Designing a minibinder against Aec69

The target, the bacterial protein Aec69: MIHLFKTCMITAFILGLTWSAPLRAQDQRYISIRNTDTIWLPGNICAYQFRLDNGGNDEGFGPLTITLQLKDKYGQTLVTRKMETEAFGDSNATRTTDAFLETECVENVATTEIIKATEESNGHHVSLPLSVFDPQDYHPLLITVSGKNVN

The starting binder, 90 residues long: SLERLIRALKRFAKYLNEDEEKVLKRVIEEHSDEISELVKNPKGMSLSEIYRAVRKIISKFPKDLKDEEIEEKVQKFLFRALAVLKYEDN

Backbone model:
């Protein structure tokens, strides 16, 4: 176990060094995302807090707009809303950011699904491939990504 | 303003142990000017802006005896109280 882990880390480090020169044309960026809190506020407002983490990559993200669907346990869409983030991930100090999805509270929310994302880059909103998202296993709110298997 | 924040925080007091409550009181006392600015117009701030401001205040807490679990809980409840003020009827 320790030998396999160390070998994988060393191999990944070496491959990372060899990749620095050829990787300019590809988006290899990564976002882990998890629900960290659900807050019921006055006026029947529900705020869902998410933490986004770029995984320690040196290349960060401009501000994101993420379209989320809140769903019941049967997969029925209850609400579709957008969540905005600040730019993040251009240093260890800004590796993570917290964002809030705010909506009128609806009953029976079990999951949320990411169905679309855009990034602000040079004043333009550019489509962000959903493959960058790695939802973390956390309850009470399960996060899924449109087009990925949820098994 | 600050009185409304203190009343909001008292609703969460049952969830804090003695050490956590002591730290929360100290944060409010030592950073009362910054907190007073936050409570002037919380409706004009997004939850993300409020959250960042709270994190900034907590990061200034004395470093010699930081307890990460206590700081995280104090940050959480201070943020929740400000969020309540943002959505509360006036």
């Amino acid at each position: 176990m320790i030998h396999l882990f160390k070998t994988c880390m060393i191999t990944a480090f070496i491959l990372g060094l060899t990749w620095s020169a050829p990787l300019r044309a590809q988006d290899q960026r990564y976002i882990s995302i998890r629900n960290t809190d659900t807050i019921w506020l006055p006026g029947n407002i529900c705020a869902y807090q998410f933490r986004l983490d770029n995984g320690g990559n040196d290349e960060g993200f401009g501000p994101l707009t993420i379209t989320l669907q809140l769903k019941d346990k049967y997969g029925q869409t209850l609400v579709t809303r957008k969540m905005e983030t600040e730019a993040f991930g251009d240093s260890n100090a800004t590796r993570t950011t917290d964002a809030f999805l705010e909506t009128e509270c609806v009953e029976n929310v079990a999951t949320t699904e990411i169905i679309k994302a855009t990034e602000e880059s040079n004043g333009h909103h550019v489509s962000l491939p959903l493959s960058v998202f790695d939802p973390q296993d956390y309850h009470p709110l399960l996060i899924t990504v449109s087009g990925k298997n949820v098994n | 303003s600050l009185e409304r924040l203190i009343r909001a925080l008292k609703r969460f007091a049952k969830y804090l142990n003695e050490d956590e409550e002591k730290v929360l009181k100290r944060v409010i006392e030592e950073h009362s000017d910054e907190i007073s600015e936050l409570v002037k117009n919380p409706k004009g701030m997004s939850l993300s802006e409020i959250y960042r401001a709270v994190r900034k205040i907590i990061s200034k807490f004395p470093k010699d005896l930081k307890d990460e679990e206590i700081e995280e809980k104090v940050q959480k409840f201070l943020f929740r109280a400000l969020a309540v003020l943002k959505y509360e009827d006036n």

The site lies mostly on the target's strands. Target I39, L41, P42, I45 and F100 offer a nonpolar surface, accompanied by the acidic D37, E86, D98 and E102 and the basic R51. The binder meets it with L47, Y51, R52 and R55 from its third helix, and F79, R80, A83, V84 and Y87 from its fourth.

All structures and binding outcomes here are computed, not measured. Each variant is made from, and compared with, the current lead, which at first is the starting binder. Changes always refer to binder residues.

1. True or false: R52->Y, F79->Y and E88->P together strengthen predicted binding. Result: False; predicted binding gets much weaker. The variant cannot be placed reliably on the target, so only its old contacts can guide us. Binder R52 forms a salt bridge with target E86, which a neutral tyrosine cannot do, while Y79 adds a polar hydroxyl to a ring lying against target I39 and F100. Either could contribute, as could the proline in the terminal loop.

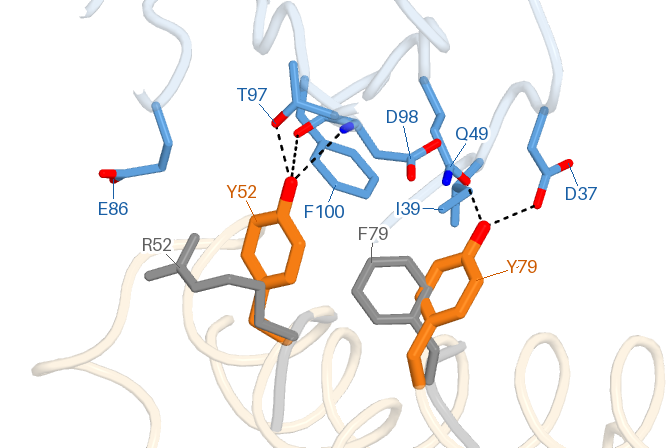
F79->Y and R52->Y near target I39, F100 and E86, with old side chains in gray, new ones in orange and target residues in blue. Dashes in these pictures mark polar contacts in a single prediction; some don't hold up in repeat predictions, and the text doesn't count them.

2. Could you check whether Y51->H, K86->Y, Y87->S and E88->L give the target a stronger predicted partner? Result: No, a far weaker one. Binder Y87 covers target L41, P42 and I45 and hydrogen-bonds to E102; the small serine keeps only L41 and bonds to the backbone of P42. Binder A83 also loses target L41, and binder R55 comes close to the like-charged target R51. Binder H51 trades a hydrogen bond with target R51 for one with Q49, binder Y86 bonds to target E102, and binder L88 meets target P42. These gains apparently cannot offset the thinner nonpolar cover.

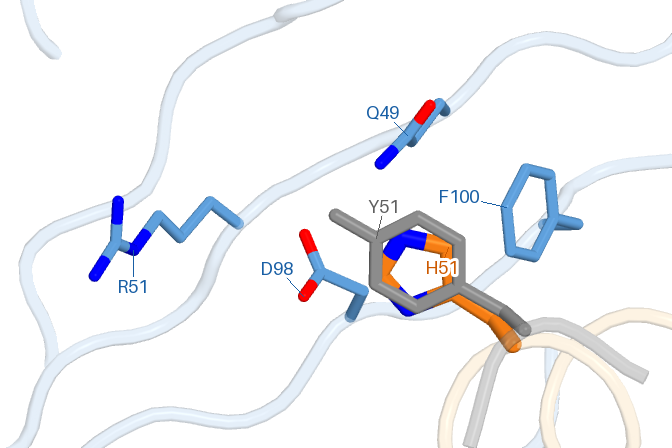
Y51->H beside target Q49, R51, D98 and F100.

3. Would swapping the current lead for the L47->M, Y51->F, F79->Y, K86->F variant improve our hit? Result: No, a large predicted setback. Binder F51 still lies against target D98 and F100 but has no hydroxyl to bond with target R51, and binder F86 makes no lasting contact. Yet binder M47 additionally reaches target L41, and binder Y79 gains hydrogen bonds to target D37 and Q49. The contacts do not explain a drop this large.

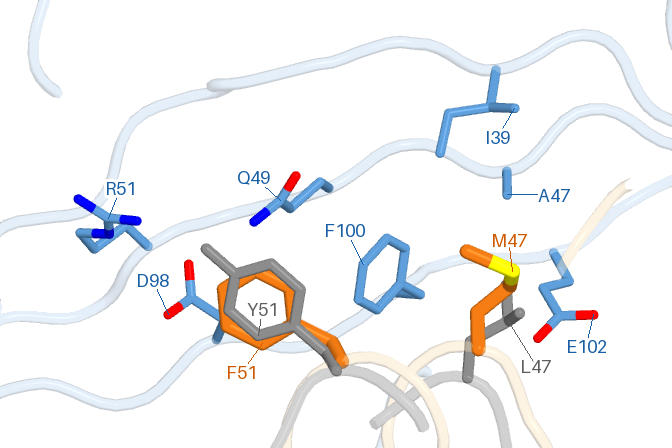
L47->M and Y51->F with target R51, D98, F100 and E102.

4. True or false: S48->D, Y51->P and F79->Y strengthen predicted binding. Result: False; predicted binding falls sharply, and no dependable binding position emerges. Proline lacks the backbone NH that a helix needs, so it may distort the third helix as well as removing the ring that rests on target D98 and F100. The aspartate at binder position 48 also brings negative charge near target D98.

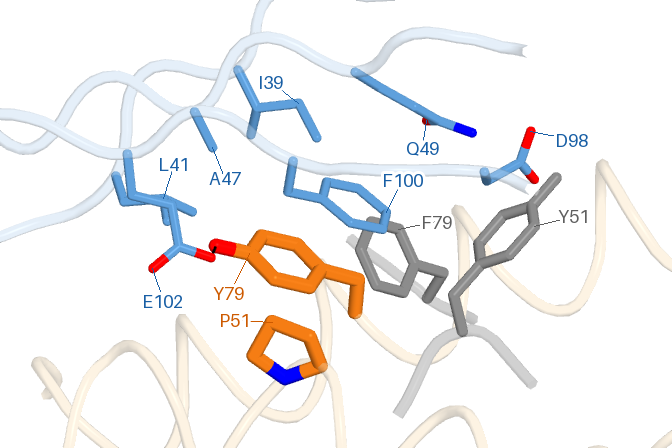
F79->Y and Y51->P near target I39, D98 and F100.

5. Do S48->M, F79->R and E88->D give the target a stronger predicted partner than the current lead? Result: No, a much weaker one. Its position on the target is uncertain. Arginine puts a charge where binder F79 meets the nonpolar target I39 and F100, and methionine may be too long for the place where binder S48 grazes target D98, A99 and F100. Binder E88 only brushes target P42, so shortening it is a less obvious suspect.

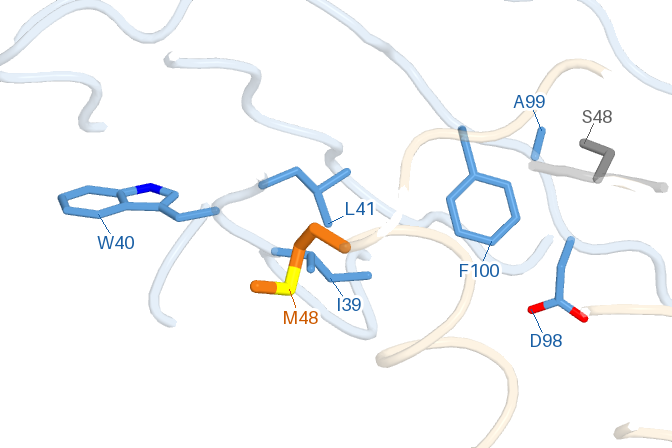
S48->M near target D98, A99 and F100, with the variant laid onto the earlier design's pose.

6. Would swapping the current lead for the S48->T, I50->V, F79->W variant improve our hit? Result: Yes, a predicted improvement. Threonine keeps serine's hydroxyl and adds a methyl group, and binder T48 now sits against target A99 and hydrogen-bonds to the backbone of F100. Binder W79 keeps the contacts with target I39 and F100 using a broader ring, while V50 stays off the interface. Elsewhere, the backbone of binder L47 bonds to target E102, and binder K76 gains a salt bridge to target D37 and a hydrogen bond to Q49. Both helices seem better seated, though no single change can take the credit. All three carry forward in the new lead.

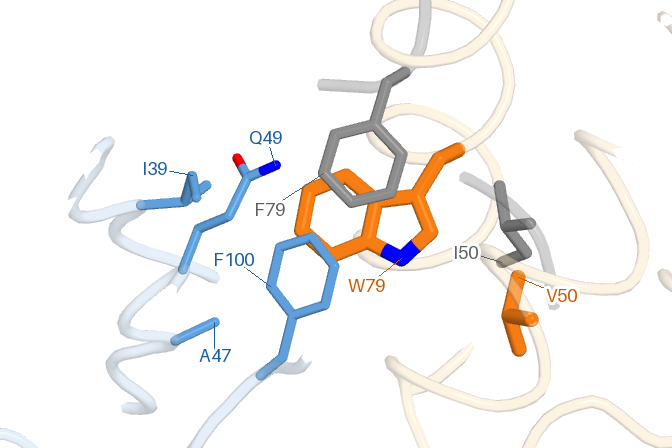
F79->W and I50->V, with target I39, A47, Q49 and F100.

7. True or false: Y51->S, E72->L and K86->D strengthen predicted binding. Result: False; predicted binding is far weaker. In the current lead, binder E72 pairs with target R51 and binder K86 with target E102. Leucine keeps contact but loses the first salt bridge, and aspartate reverses the charge needed for the second. Binder S51 bonds to target D98 and touches F100, but offers much less surface than a ring. The binder shifts, losing the hydrogen bonds of its L47 and T48 and bringing its R55 near target R51, all of which probably adds to the cost.

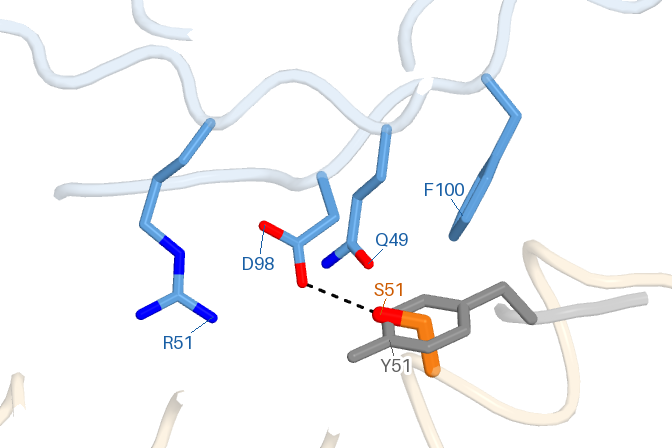
Y51->S beside target Q49, R51, D98 and F100.

8. Could you check whether E72->D, K76->S and V84->Y make a stronger predicted partner? Result: No, a weaker one. Binder D72 keeps its charge but, being shorter, no longer holds target R51. Binder S76 gives up the lysine's links to target D37 and Q49. The tyrosine at binder position 84 meets target P42 just as valine does, so the lost reach of the two charged side chains is the likelier explanation.

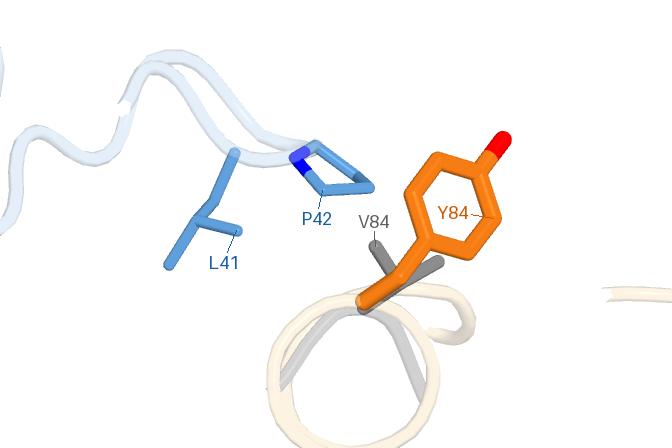
V84->Y beside target L41 and P42.

9. Would the Y51->V, R55->T, A83->L variant improve our hit if it replaced the current lead? Result: No, a predicted setback. Binder T55 loses the salt bridge that R55 makes with target E86 in the lead. Binder V51 still touches target D98 and F100, and binder L83 reaches target F100 as well as L41. However, the binder shifts, and although it picks up contacts along its fourth helix, its L47 and T48 lose their hydrogen bonds. Shrinking one central side chain while enlarging another may unseat the third helix.

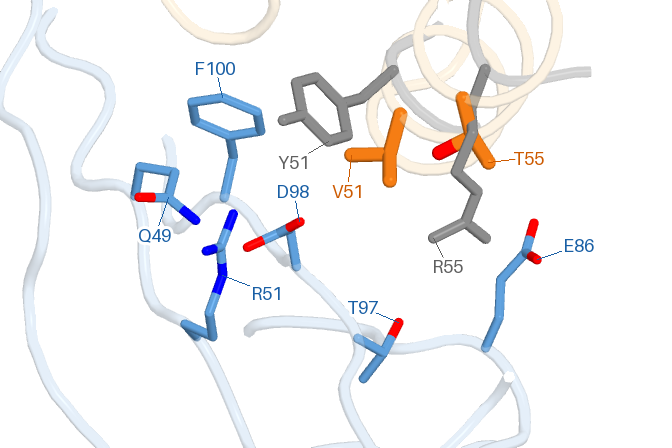
Y51->V and R55->T near target E86, D98 and F100.

10. True or false: L47->E, Y51->L, R80->K and E88->A strengthen predicted binding. Result: False; predicted binding drops steeply, with no trustworthy placement on the target. Binder L47 lies against target F100 and E102, so glutamate there would set a charge beside both a nonpolar ring and another acid. Binder position 51 loses its ring too. The other changes alter contacts with target I39 and P42, and their share cannot be separated.

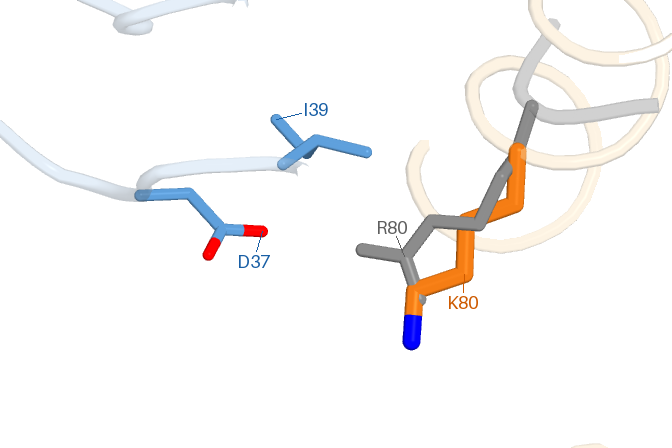
R80->K near target D37 and I39, with the variant laid onto the earlier design's pose.

11. Do T48->I, R55->H, E72->Q and R80->A give the target a stronger predicted partner? Result: No, a far weaker one. The variant has no well-defined binding position. Isoleucine lacks the hydroxyl of binder T48, the residue that bonds to the backbone of target F100. The changes at binder positions 55 and 72 remove the charges paired with target E86 and R51, and binder A80 has little length with which to reach target I39. The losses plausibly add up.

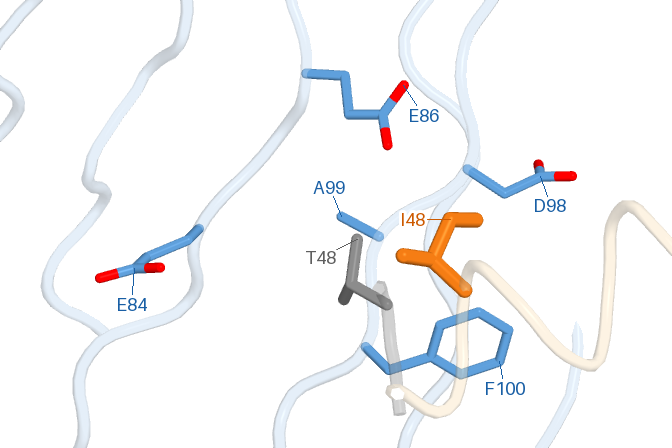
T48->I near target D98, A99 and F100.

12. Would swapping the current lead for the S46->P, Y51->F, R55->N variant improve our hit? Result: No, a predicted setback. Binder P46, in a loop, grazes target E102 as serine does, and binder F51 retains target D98 and F100. The visible losses are polar: binder N55 gives up the salt bridge to target E86, and binder K76 lets go of target D37 and Q49. Preserving the central ring does not seem to be enough.

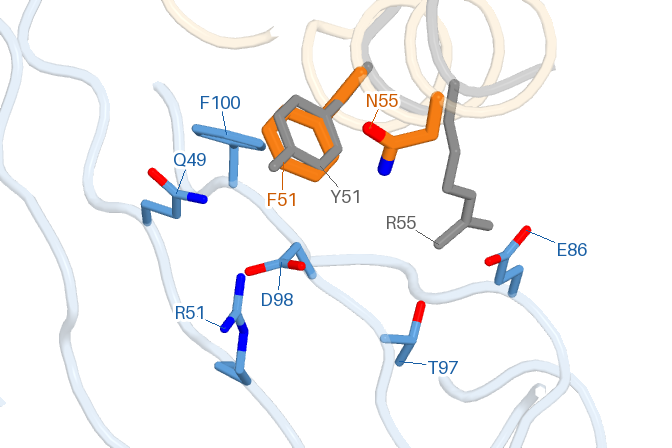
Y51->F and R55->N near target E86, D98 and F100.

13. True or false: V39->A, R52->Q, R80->K and D89->P strengthen predicted binding. Result: True, predicted binding improves. Binder Q52 gives up arginine's salt bridge with target E86 but stays against it and hydrogen-bonds to target T97 and the backbone of D98. Glutamine's amide can both donate and accept such bonds, which suits an exposed strand. Meanwhile binder K56 pairs with target E86, so that acid still has a partner. Binder K80 only skims target I39, and binder A39 and P89 make no lasting contact. The new polar network is a plausible cause, though it is not tested alone. All four changes carry forward in the new lead.

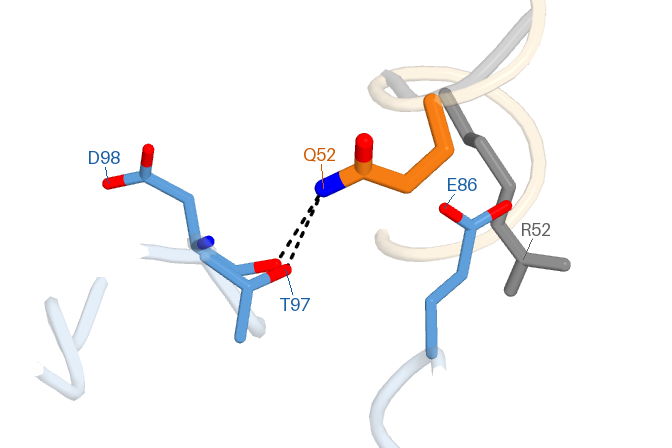
R52->Q beside target E86, T97 and D98.

14. Could you check whether L47->F, E72->D, V84->I and Y87->R give the target a stronger predicted partner? Result: No, a much weaker one. No reliable complex is found. Arginine replaces the binder ring covering target L41, P42 and I45 with a flexible, charged chain, and phenylalanine at binder position 47 may crowd target F100. Binder D72 may again fall short of target R51, while I84 adds a little bulk by target P42.

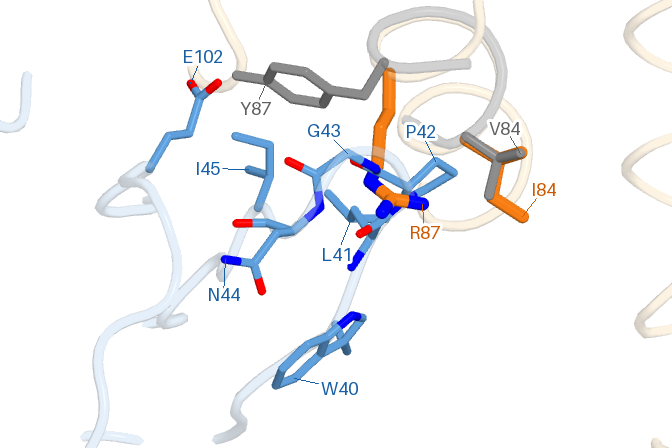
Y87->R and V84->I near target L41, P42, I45 and E102, with the variant laid onto the earlier design's pose.

15. Would trading the current lead for the S46->D, Q52->A, R55->E, V84->A variant improve our hit? Result: No, a large predicted setback. Binder A52 loses the glutamine's hydrogen bonds, and binder D46 and E55 make no lasting contact, perhaps repelled by the acidic site. The binder settles in a different orientation, with its A84 beside target R51 and D98 instead of P42. Those new contacts reflect the move and are no evidence that alanine fits better.

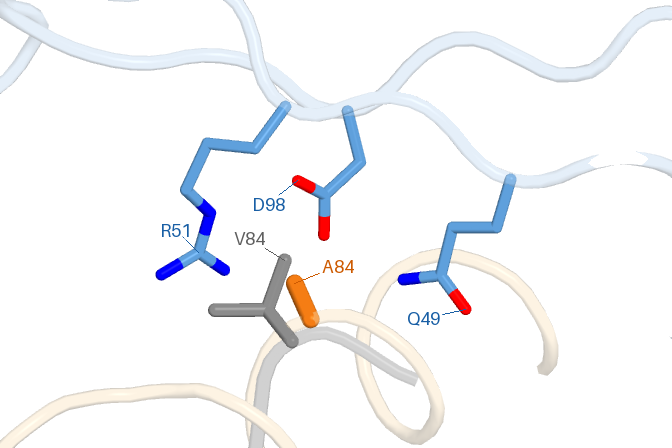
V84->A near target Q49, R51 and D98, with the old binder laid onto the new pose.

16. True or false: E21->R, S46->T and W79->I strengthen predicted binding. Result: False; predicted binding is essentially unchanged, and the current lead stays. Binder R21 is off the interface, and binder T46 still just grazes target E102. Binder I79 loses target I39 and only brushes F100, while binder Q52 and K76 each give up some contact. In exchange, binder R55 bonds to the target backbone at A93 and T96, and binder K80 pairs with target D37. These gains may balance the losses, and a ring at binder position 79 appears not to be essential.

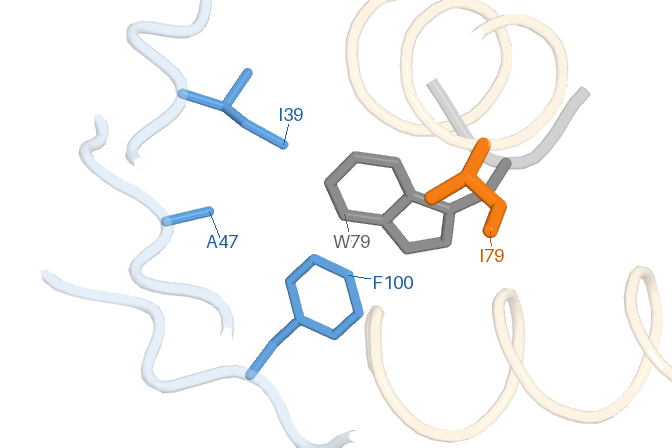
W79->I beside target I39, A47 and F100.

17. Do L47->V, Q52->R, V84->M and Y87->E give the target a stronger predicted partner? Result: No, a far weaker one. The variant cannot be positioned with confidence. Glutamate at binder position 87 removes the ring from target L41, P42 and I45 and puts an acid near E102, a likely double cost. Valine shortens the binder's reach toward target F100, methionine lengthens the side chain facing target P42, and arginine replaces the glutamine bonded to target T97 and D98.

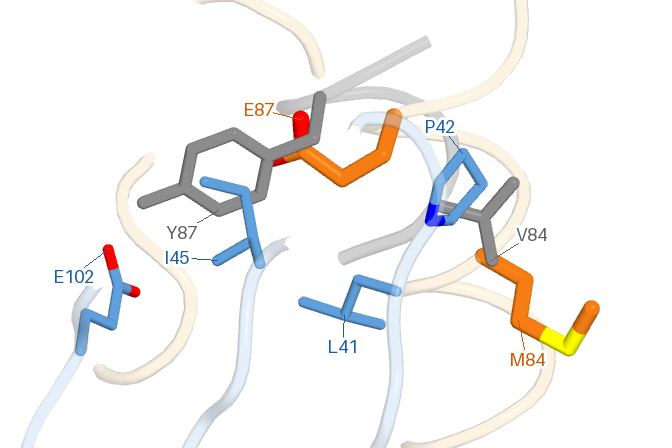
Y87->E and V84->M near target L41, P42, I45 and E102.

The best design overall is variant 13, which combines S48->T, I50->V and F79->W with V39->A, R52->Q, R80->K and D89->P. Its predicted binding is better than the starting binder's, and its interface is modelled with confidence.

Its sequence: SLERLIRALKRFAKYLNEDEEKVLKRVIEEHSDEISELAKNPKGMSLTEVYQAVRKIISKFPKDLKDEEIEEKVQKFLWKALAVLKYEPN

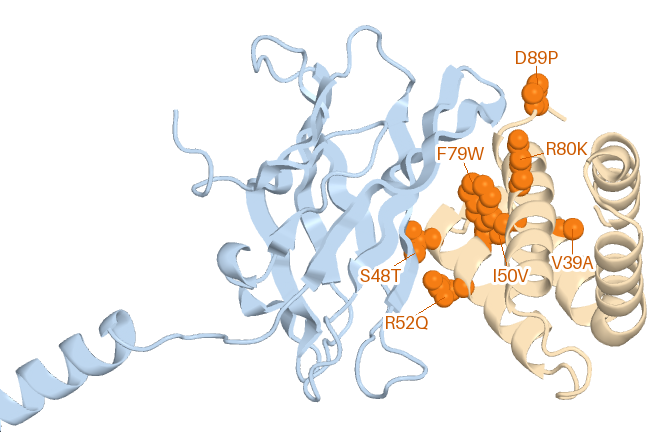
The whole final complex, with the target in pale blue, the binder in pale orange and the side chains that differ from the start as orange spheres.

What does Aec69 want from a binder? The predictions favor a nonpolar center, with binder L47, Y51 and W79 around target F100, and binder A83, V84 and Y87 over the patch formed by target L41, P42 and I45. Every variant that replaces binder L47, Y51 or Y87 fares worse, though always alongside other changes. Binder position 79 is more forgiving, accommodating phenylalanine, tryptophan or isoleucine.

Around that center, the predictions favor neutral hydrogen-bonding side chains, binder T48 and Q52, against the target strand from T97 to F100. They also favor long, complementary charges: binder K56 for target E86, binder K76 for target D37, binder K86 for target E102, and binder E72 for target R51. They argue against new acids facing the target's acidic residues, charges on its nonpolar surface, proline within the third helix, and shortening a side chain until it cannot reach its partner.